An exposed protein surface poses a chemical problem: a binder must cover its nonpolar side chains while replacing the hydrogen bonds that its polar groups make with water. Here that surface was a patch of strands and loops on a serine/threonine protein kinase from Actinoplanes, possibly a single domain of it, and the binder was a 72-residue miniprotein. All structures and outcomes below were predicted by a model, and however plausible, they remain untested.

Target sequence: MSAVLLLGAMLTTGSAAHADVTAADPRPASGAAAPHVTKVPVSGGVGTLSYDAVCFGYTGTFKDGSYLLLVDWEDAGTSTDECFGIAPGRTIWHAWPGSGGWKQMPNNGRADDTWTAYYSNDGRRGVSVYVAGSNSIWCSTRNAGPGWGSWFRC

Starting binder: NKKGIDFIEIPVEDDEDLEEIEEIIKNSGKDSGLVFQAFVKKSLRDEVLKKIEEILKKYRRKNTFFVFKPTD

Each trial mutated the binder and was compared with the reference, the best design up to that point.

## Trial 1: Position 62

Glutamine was put in place of Lys62, a loop residue resting against the target's Asp81 and Pro97. Predicted affinity rose, and this became the reference. Gln62 kept only the Pro97 contact, while the binder's Lys3 reached target Ser79. The lysine had formed no salt bridge with Asp81, so its charge may have been of little use.

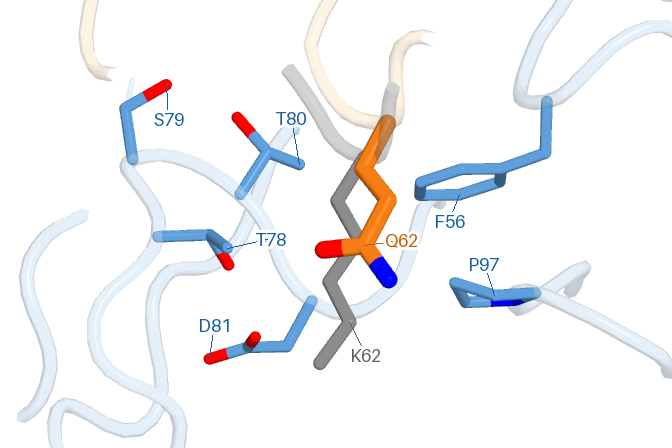
Glutamine in place of Lys62 near target Asp81 and Pro97, with the old side chain gray, the new one orange and target residues blue. These views use one predicted model apiece and draw its polar contacts as dashes; only those that persist from model to model count as bonds in the text.

## Trial 2: Positions 42 and 49

The second helix received arginine in place of Lys42, which grazed target Val46 and Gly47, and isoleucine in place of Leu49, which lay against target Thr59. The pair was predicted to strengthen binding greatly, and both were carried forward. Arg42 hydrogen-bonded to the backbone of Val46 and Gly47, and Ile49 touched target Asp52 as well as Thr59. Arginine's broad guanidinium group suits exposed backbone carbonyls, although either mutation could have supplied the gain.

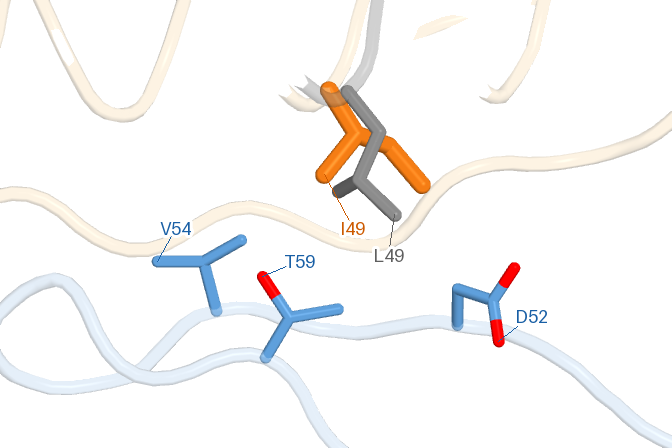
Isoleucine in place of Leu49, with target Asp52, Val54 and Thr59.

## Trial 3: Positions 66 and 70

The third strand took tyrosine in place of Phe66 and methionine in place of Pro70. Phe66 had paired backbones with target Val54 and packed against it; Pro70 had bonded to the backbone of target Val46 and touched Thr48 and Tyr51. The variant ranked far lower, and the model could not place it reliably. The added hydroxyl or the loss of proline's rigidity might have disturbed the strand pairing.

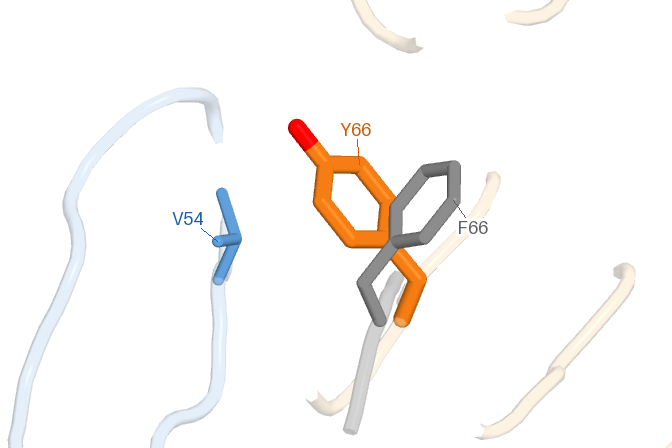
Tyrosine in place of Phe66, with target Val54.

## Trial 4: Positions 49 and 69

This trial combined methionine in place of Ile49, which touched target Asp52 and Thr59, with histidine in place of Lys69, a strand residue contacting target Ser43 and Tyr51. Predicted affinity fell sharply. Met49 lost Thr59, and His69 exchanged Tyr51 for target Val42 while keeping the hydrogen bond to Ser43's backbone. The binder's Arg42 and Pro70 lost their bonds to Gly47 and Val46 respectively, suggesting a looser grip on that target loop.

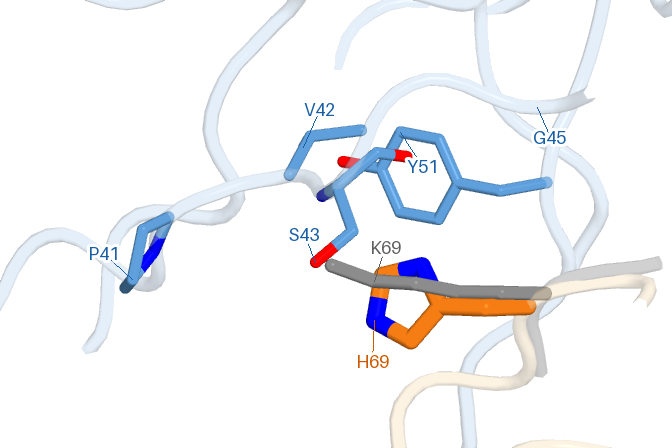
Histidine in place of Lys69, with target Val42, Ser43 and Tyr51.

## Trial 5: Positions 68 and 72

Asparagine went in place of Phe68, which paired backbones with target Asp52 and covered Asp52 and Val54. Lysine went in place of the binder's terminal Asp72, which brushed target Val46. Predicted affinity was much lower. Asn68 merely skimmed target Val42 and Ser43, Lys72 found no lasting partner, and the binder's Arg42 lost its hydrogen bonds. Removing the ring may have unseated the strand, though the charge reversal could also have contributed.

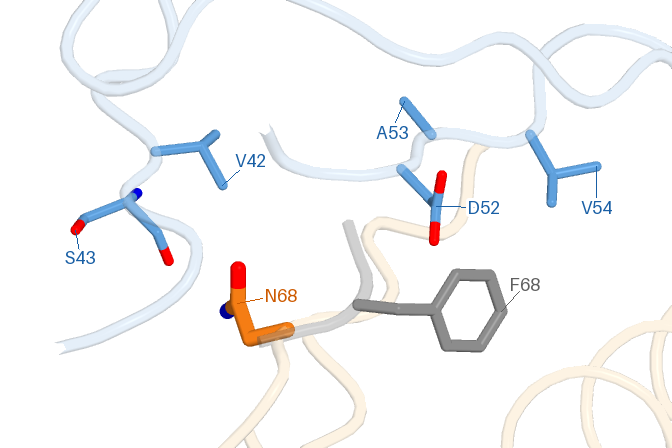
Asparagine in place of Phe68, with target Val42, Ser43, Asp52 and Val54.

## Trial 6: Positions 62 and 72

The mutations were arginine in place of Gln62, which touched target Pro97, and asparagine in place of the binder's Asp72, at the fringe of target Val46. Together they were predicted to weaken binding severely. Arg62 still touched Pro97, Asn72 had no stable contact, and the binder's Lys3 gained a salt bridge with the target's own Asp72. The binder's Arg42 and Pro70 lost their hydrogen bonds to the Val46 loop, which perhaps outweighed the new bridge.

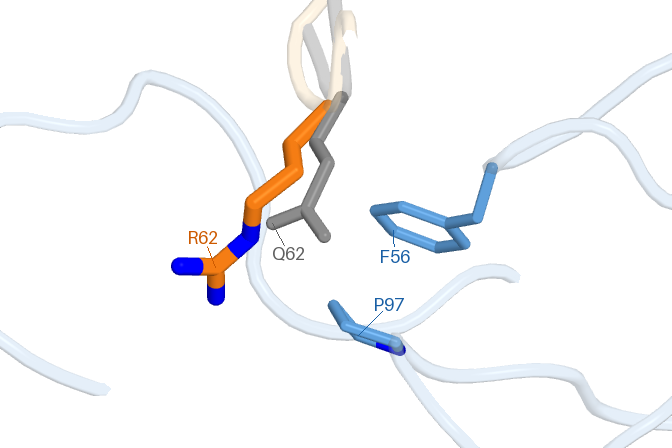
Arginine in place of Gln62, with target Phe56 and Pro97.

## Trial 7: Positions 7 and 42

Leucine in place of Phe7, a first-strand residue covering target Thr38 and Val40, was paired with lysine in place of Arg42, which bonded to target Val46 and Gly47. The design ranked far below the reference. Neither new residue held a persistent contact. Both are shorter than those they replaced and may have failed to reach, but this trial could not separate their effects.

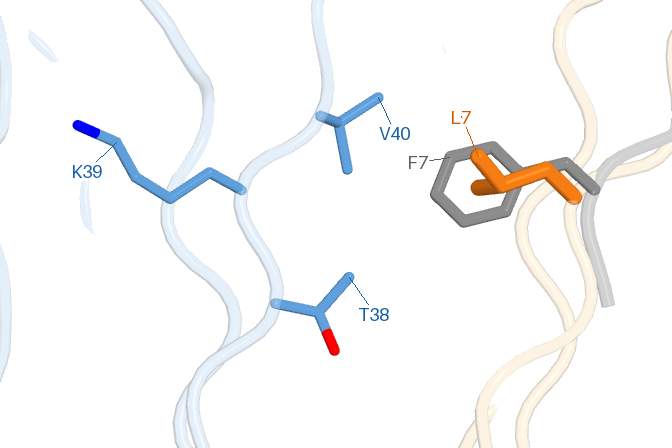
Leucine in place of Phe7, with target Thr38, Lys39 and Val40.

## Trial 8: Positions 2 and 65

Arginine was introduced in place of Lys2, a loop residue salt-bridged to target Asp72, and asparagine in place of Phe65, a strand residue nestled among target Cys55, Phe56, Leu70, Thr80 and Cys83. Predicted affinity fell steeply. Arg2 lay against target His36 instead, Asn65 retained only Cys55, and the binder's Arg42 lost its hydrogen bonds. A small amide is a poor filler for a largely nonpolar pocket, though the lost salt bridge may also have mattered.

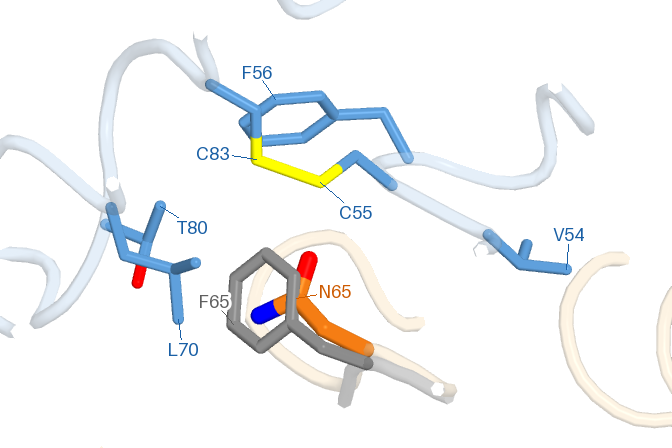
Asparagine in place of Phe65, with target Cys55, Phe56, Leu70, Thr80 and Cys83.

## Trial 9: Position 7

The only mutation was tryptophan in place of Phe7, over target Thr38 and Val40. It was predicted to weaken binding greatly. Trp7 kept those contacts and added target Pro41, but the binder's Arg42 lost its bond to Gly47, Pro70 its bond to Val46, and Gln62 its contact with Pro97. The larger ring probably shifted the binder, gaining local contact at a cost elsewhere.

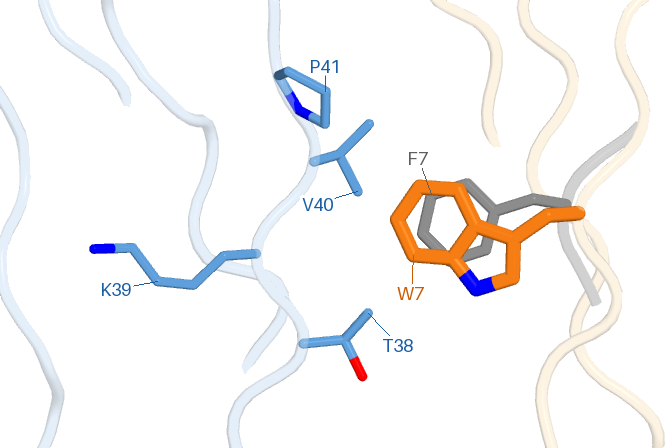
Tryptophan in place of Phe7, with target Thr38, Val40 and Pro41.

## Trial 10: Positions 5 and 49

Threonine was tried in place of Ile5, a first-strand residue touching target Thr38 and Ser79, along with valine in place of Ile49, which touched target Asp52 and Thr59. This variant ranked much lower and yielded no trustworthy binding arrangement. Each mutation kept the branched shape but removed nonpolar bulk, so either could have left a gap at the interface or within the binder.

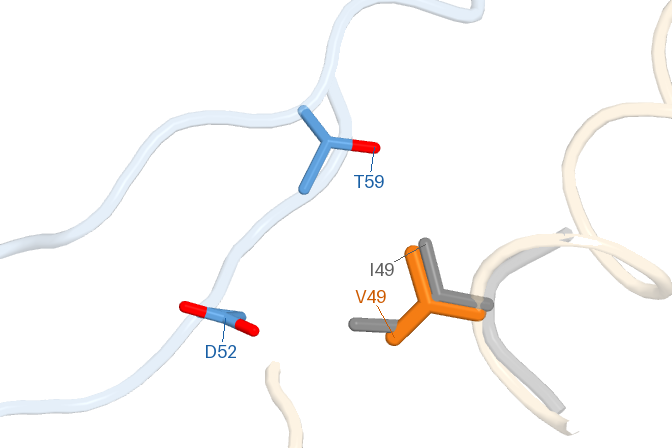
Valine in place of Ile49, with target Asp52 and Thr59.

## Trial 11: Position 7

Leucine in place of Phe7 was now tested alone, again at the contact with target Thr38 and Val40. Predicted affinity was far lower. Leu7 did not stay against the target, and the binder's Lys69 lost target Tyr51. This mutation could therefore account for the loss in trial 7 without the lysine. With tryptophan also disfavored, the site seemed to require phenylalanine's particular size and shape.

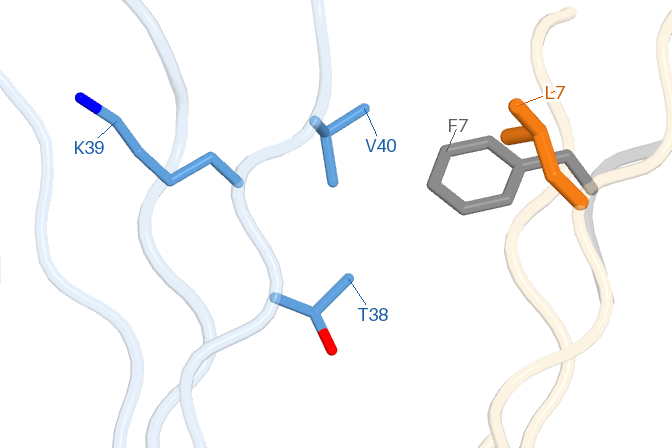
Leucine alone in place of Phe7, with target Thr38, Lys39 and Val40.

## Trial 12: Positions 1 and 53

Glycine was put in place of Asn1, which had no regular target partner, and leucine in place of Glu53, a second-helix residue hydrogen-bonded to target Thr59. Predicted affinity rose, making this the new reference. Gly1 remained free, while Leu53 settled against target Val54 and Gly57. Covering that nonpolar surface plausibly repaid the lost hydrogen bond, though glycine's share was unknown. The gain came even though the binder's Ile49 left Thr59 and its Asp46 approached the like-charged target Asp52.

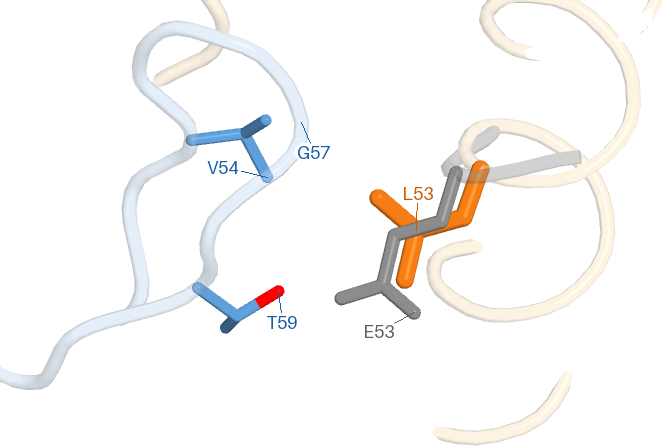
Leucine in place of Glu53, with target Val54, Gly57 and Thr59.

## Trial 13: Positions 4 and 67

Tyrosine went in place of Gly4, a loop residue just touching target Ser79, and tryptophan in place of Val67, a strand residue lightly contacting target Val40, Pro41, Tyr51, Asp52, Ala53 and Leu68. Predicted affinity fell a long way, and no convincing complex emerged. Valine's light contacts may have reflected a confined space, too small for an indole; losing glycine's flexibility was another possible cause.

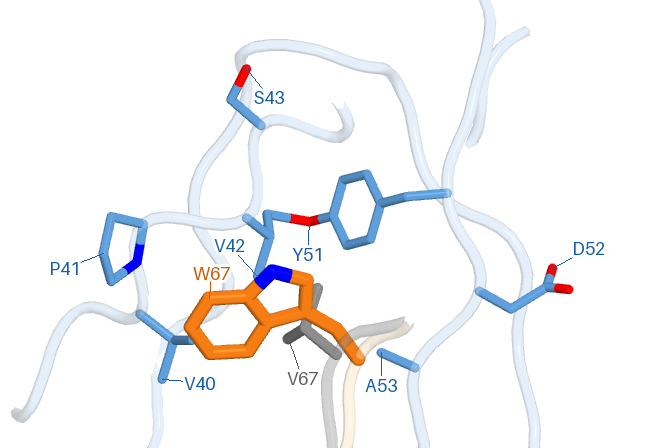
Tryptophan in place of Val67, with target Val40, Pro41, Tyr51 and Ala53.

## Trial 14: Positions 53 and 66

This trial placed phenylalanine in place of Leu53, which touched target Val54 and Gly57, and tryptophan in place of Phe66, the backbone partner of Val54. The variant ranked far lower, with its position on the target uncertain. Both enlarged side chains replaced residues packed against the same valine, so crowding was a reasonable explanation.

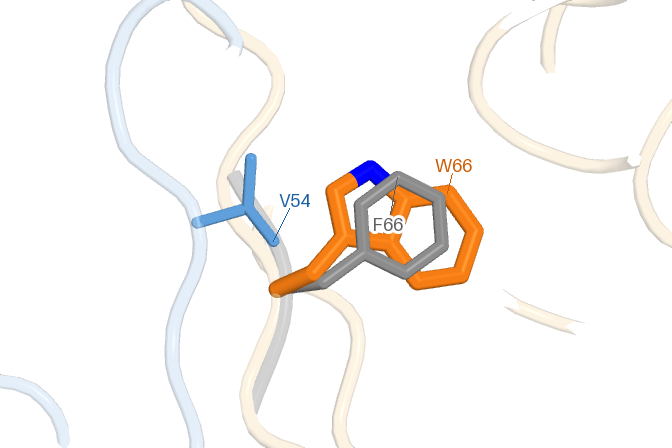
Tryptophan in place of Phe66, with target Val54.

## Trial 15: Positions 1 and 60

Asparagine returned in place of Gly1, together with aspartate in place of Arg60; neither old loop residue had a lasting target contact. The pair was predicted to weaken binding drastically, and the model found no dependable placement. The contacts did not explain this, although the charge reversal might have disturbed the binder's fold.

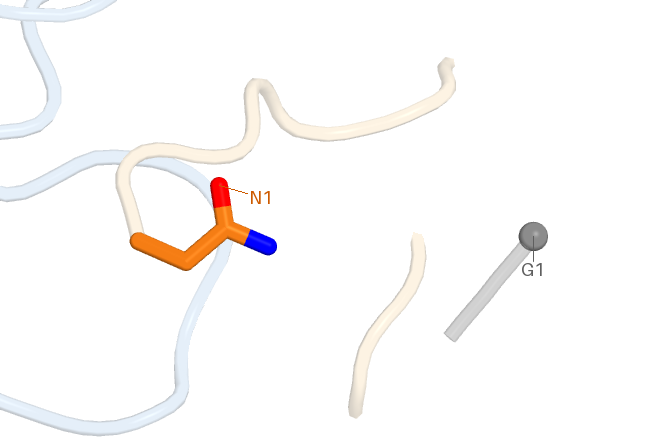
Asparagine in place of Gly1, with the variant laid onto the earlier design's pose and no target residue near enough to draw.

## Trial 16: Position 39

The second strand received tyrosine in place of Phe39, which grazed target Gly44. Predicted affinity was essentially unchanged, and the reference was retained. Tyr39 made the same faint contact, so the hydroxyl apparently found neither a useful partner nor an obstacle.

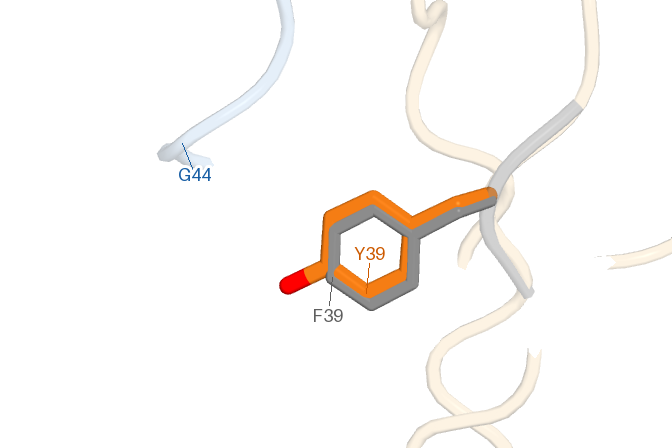
Tyrosine in place of Phe39, with target Gly44.

## Trial 17: Positions 7 and 41

Tryptophan in place of Phe7, over target Thr38 and Val40, was combined with serine in place of Lys41, a loop residue without a steady partner. Predicted affinity was much lower. Neither new residue engaged the target consistently, and the binder's Ile5 lost Thr38 while Lys69 lost its bond to Ser43. As in trial 9, tryptophan may have displaced the binder; serine's effect was not isolated.

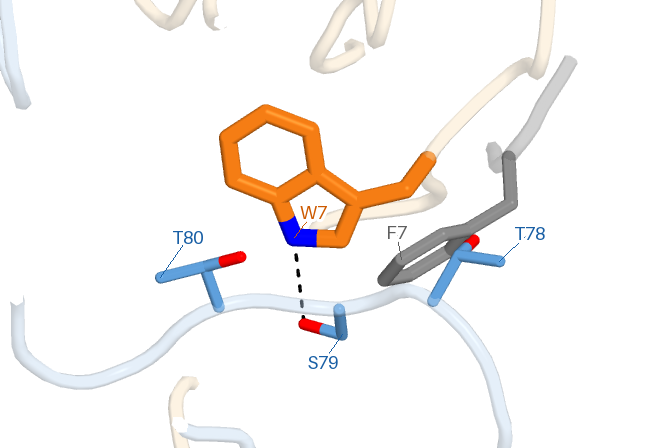
Tryptophan in place of Phe7, with the old binder laid onto the new pose and target Thr78, Ser79 and Thr80 drawn.

## What the predictions favored

The best design came from trial 12. It carried Gly1, Arg42, Ile49, Leu53 and Gln62, ranked far higher than the start, and had a confidently predicted interface.

Final binder: GKKGIDFIEIPVEDDEDLEEIEEIIKNSGKDSGLVFQAFVKRSLRDEVIKKILEILKKYRRQNTFFVFKPTD

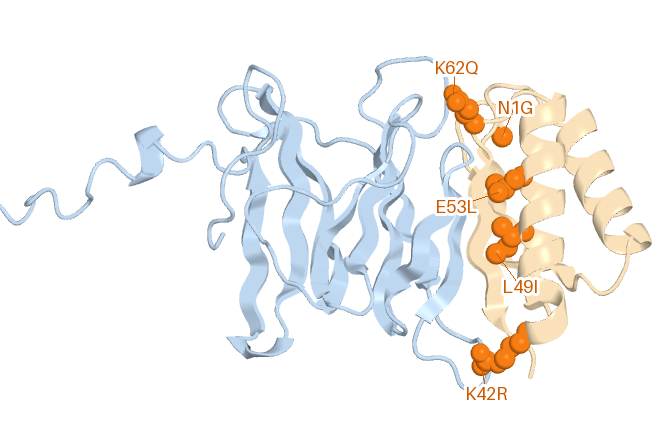
The whole final complex, with the target pale blue, the binder pale orange and side chains that differ from the start as orange spheres.

The predictions favored a binder strand paired through Phe66 and Phe68 with the backbone of target Val54 and Asp52, with Phe65 in the nonpolar pocket around target Phe56 and Leu70. The best-isolated preference was for phenylalanine at binder position 7, over target Thr38 and Val40. On the helix, they favored medium aliphatic side chains at 49 and 53 and arginine at 42. Arg42, Lys69 and Pro70 hydrogen-bonded to the backbone of the target loop from Ser43 to Gly47, and neutral glutamine was preferred to lysine at 62.

They disfavored leucine or tryptophan at 7, small polar residues at 65 and 68, larger side chains at 53, 66 and 67, and changes that loosened the hold on the target loop. Apart from position 7, these cautions rested on paired mutations and were less certain.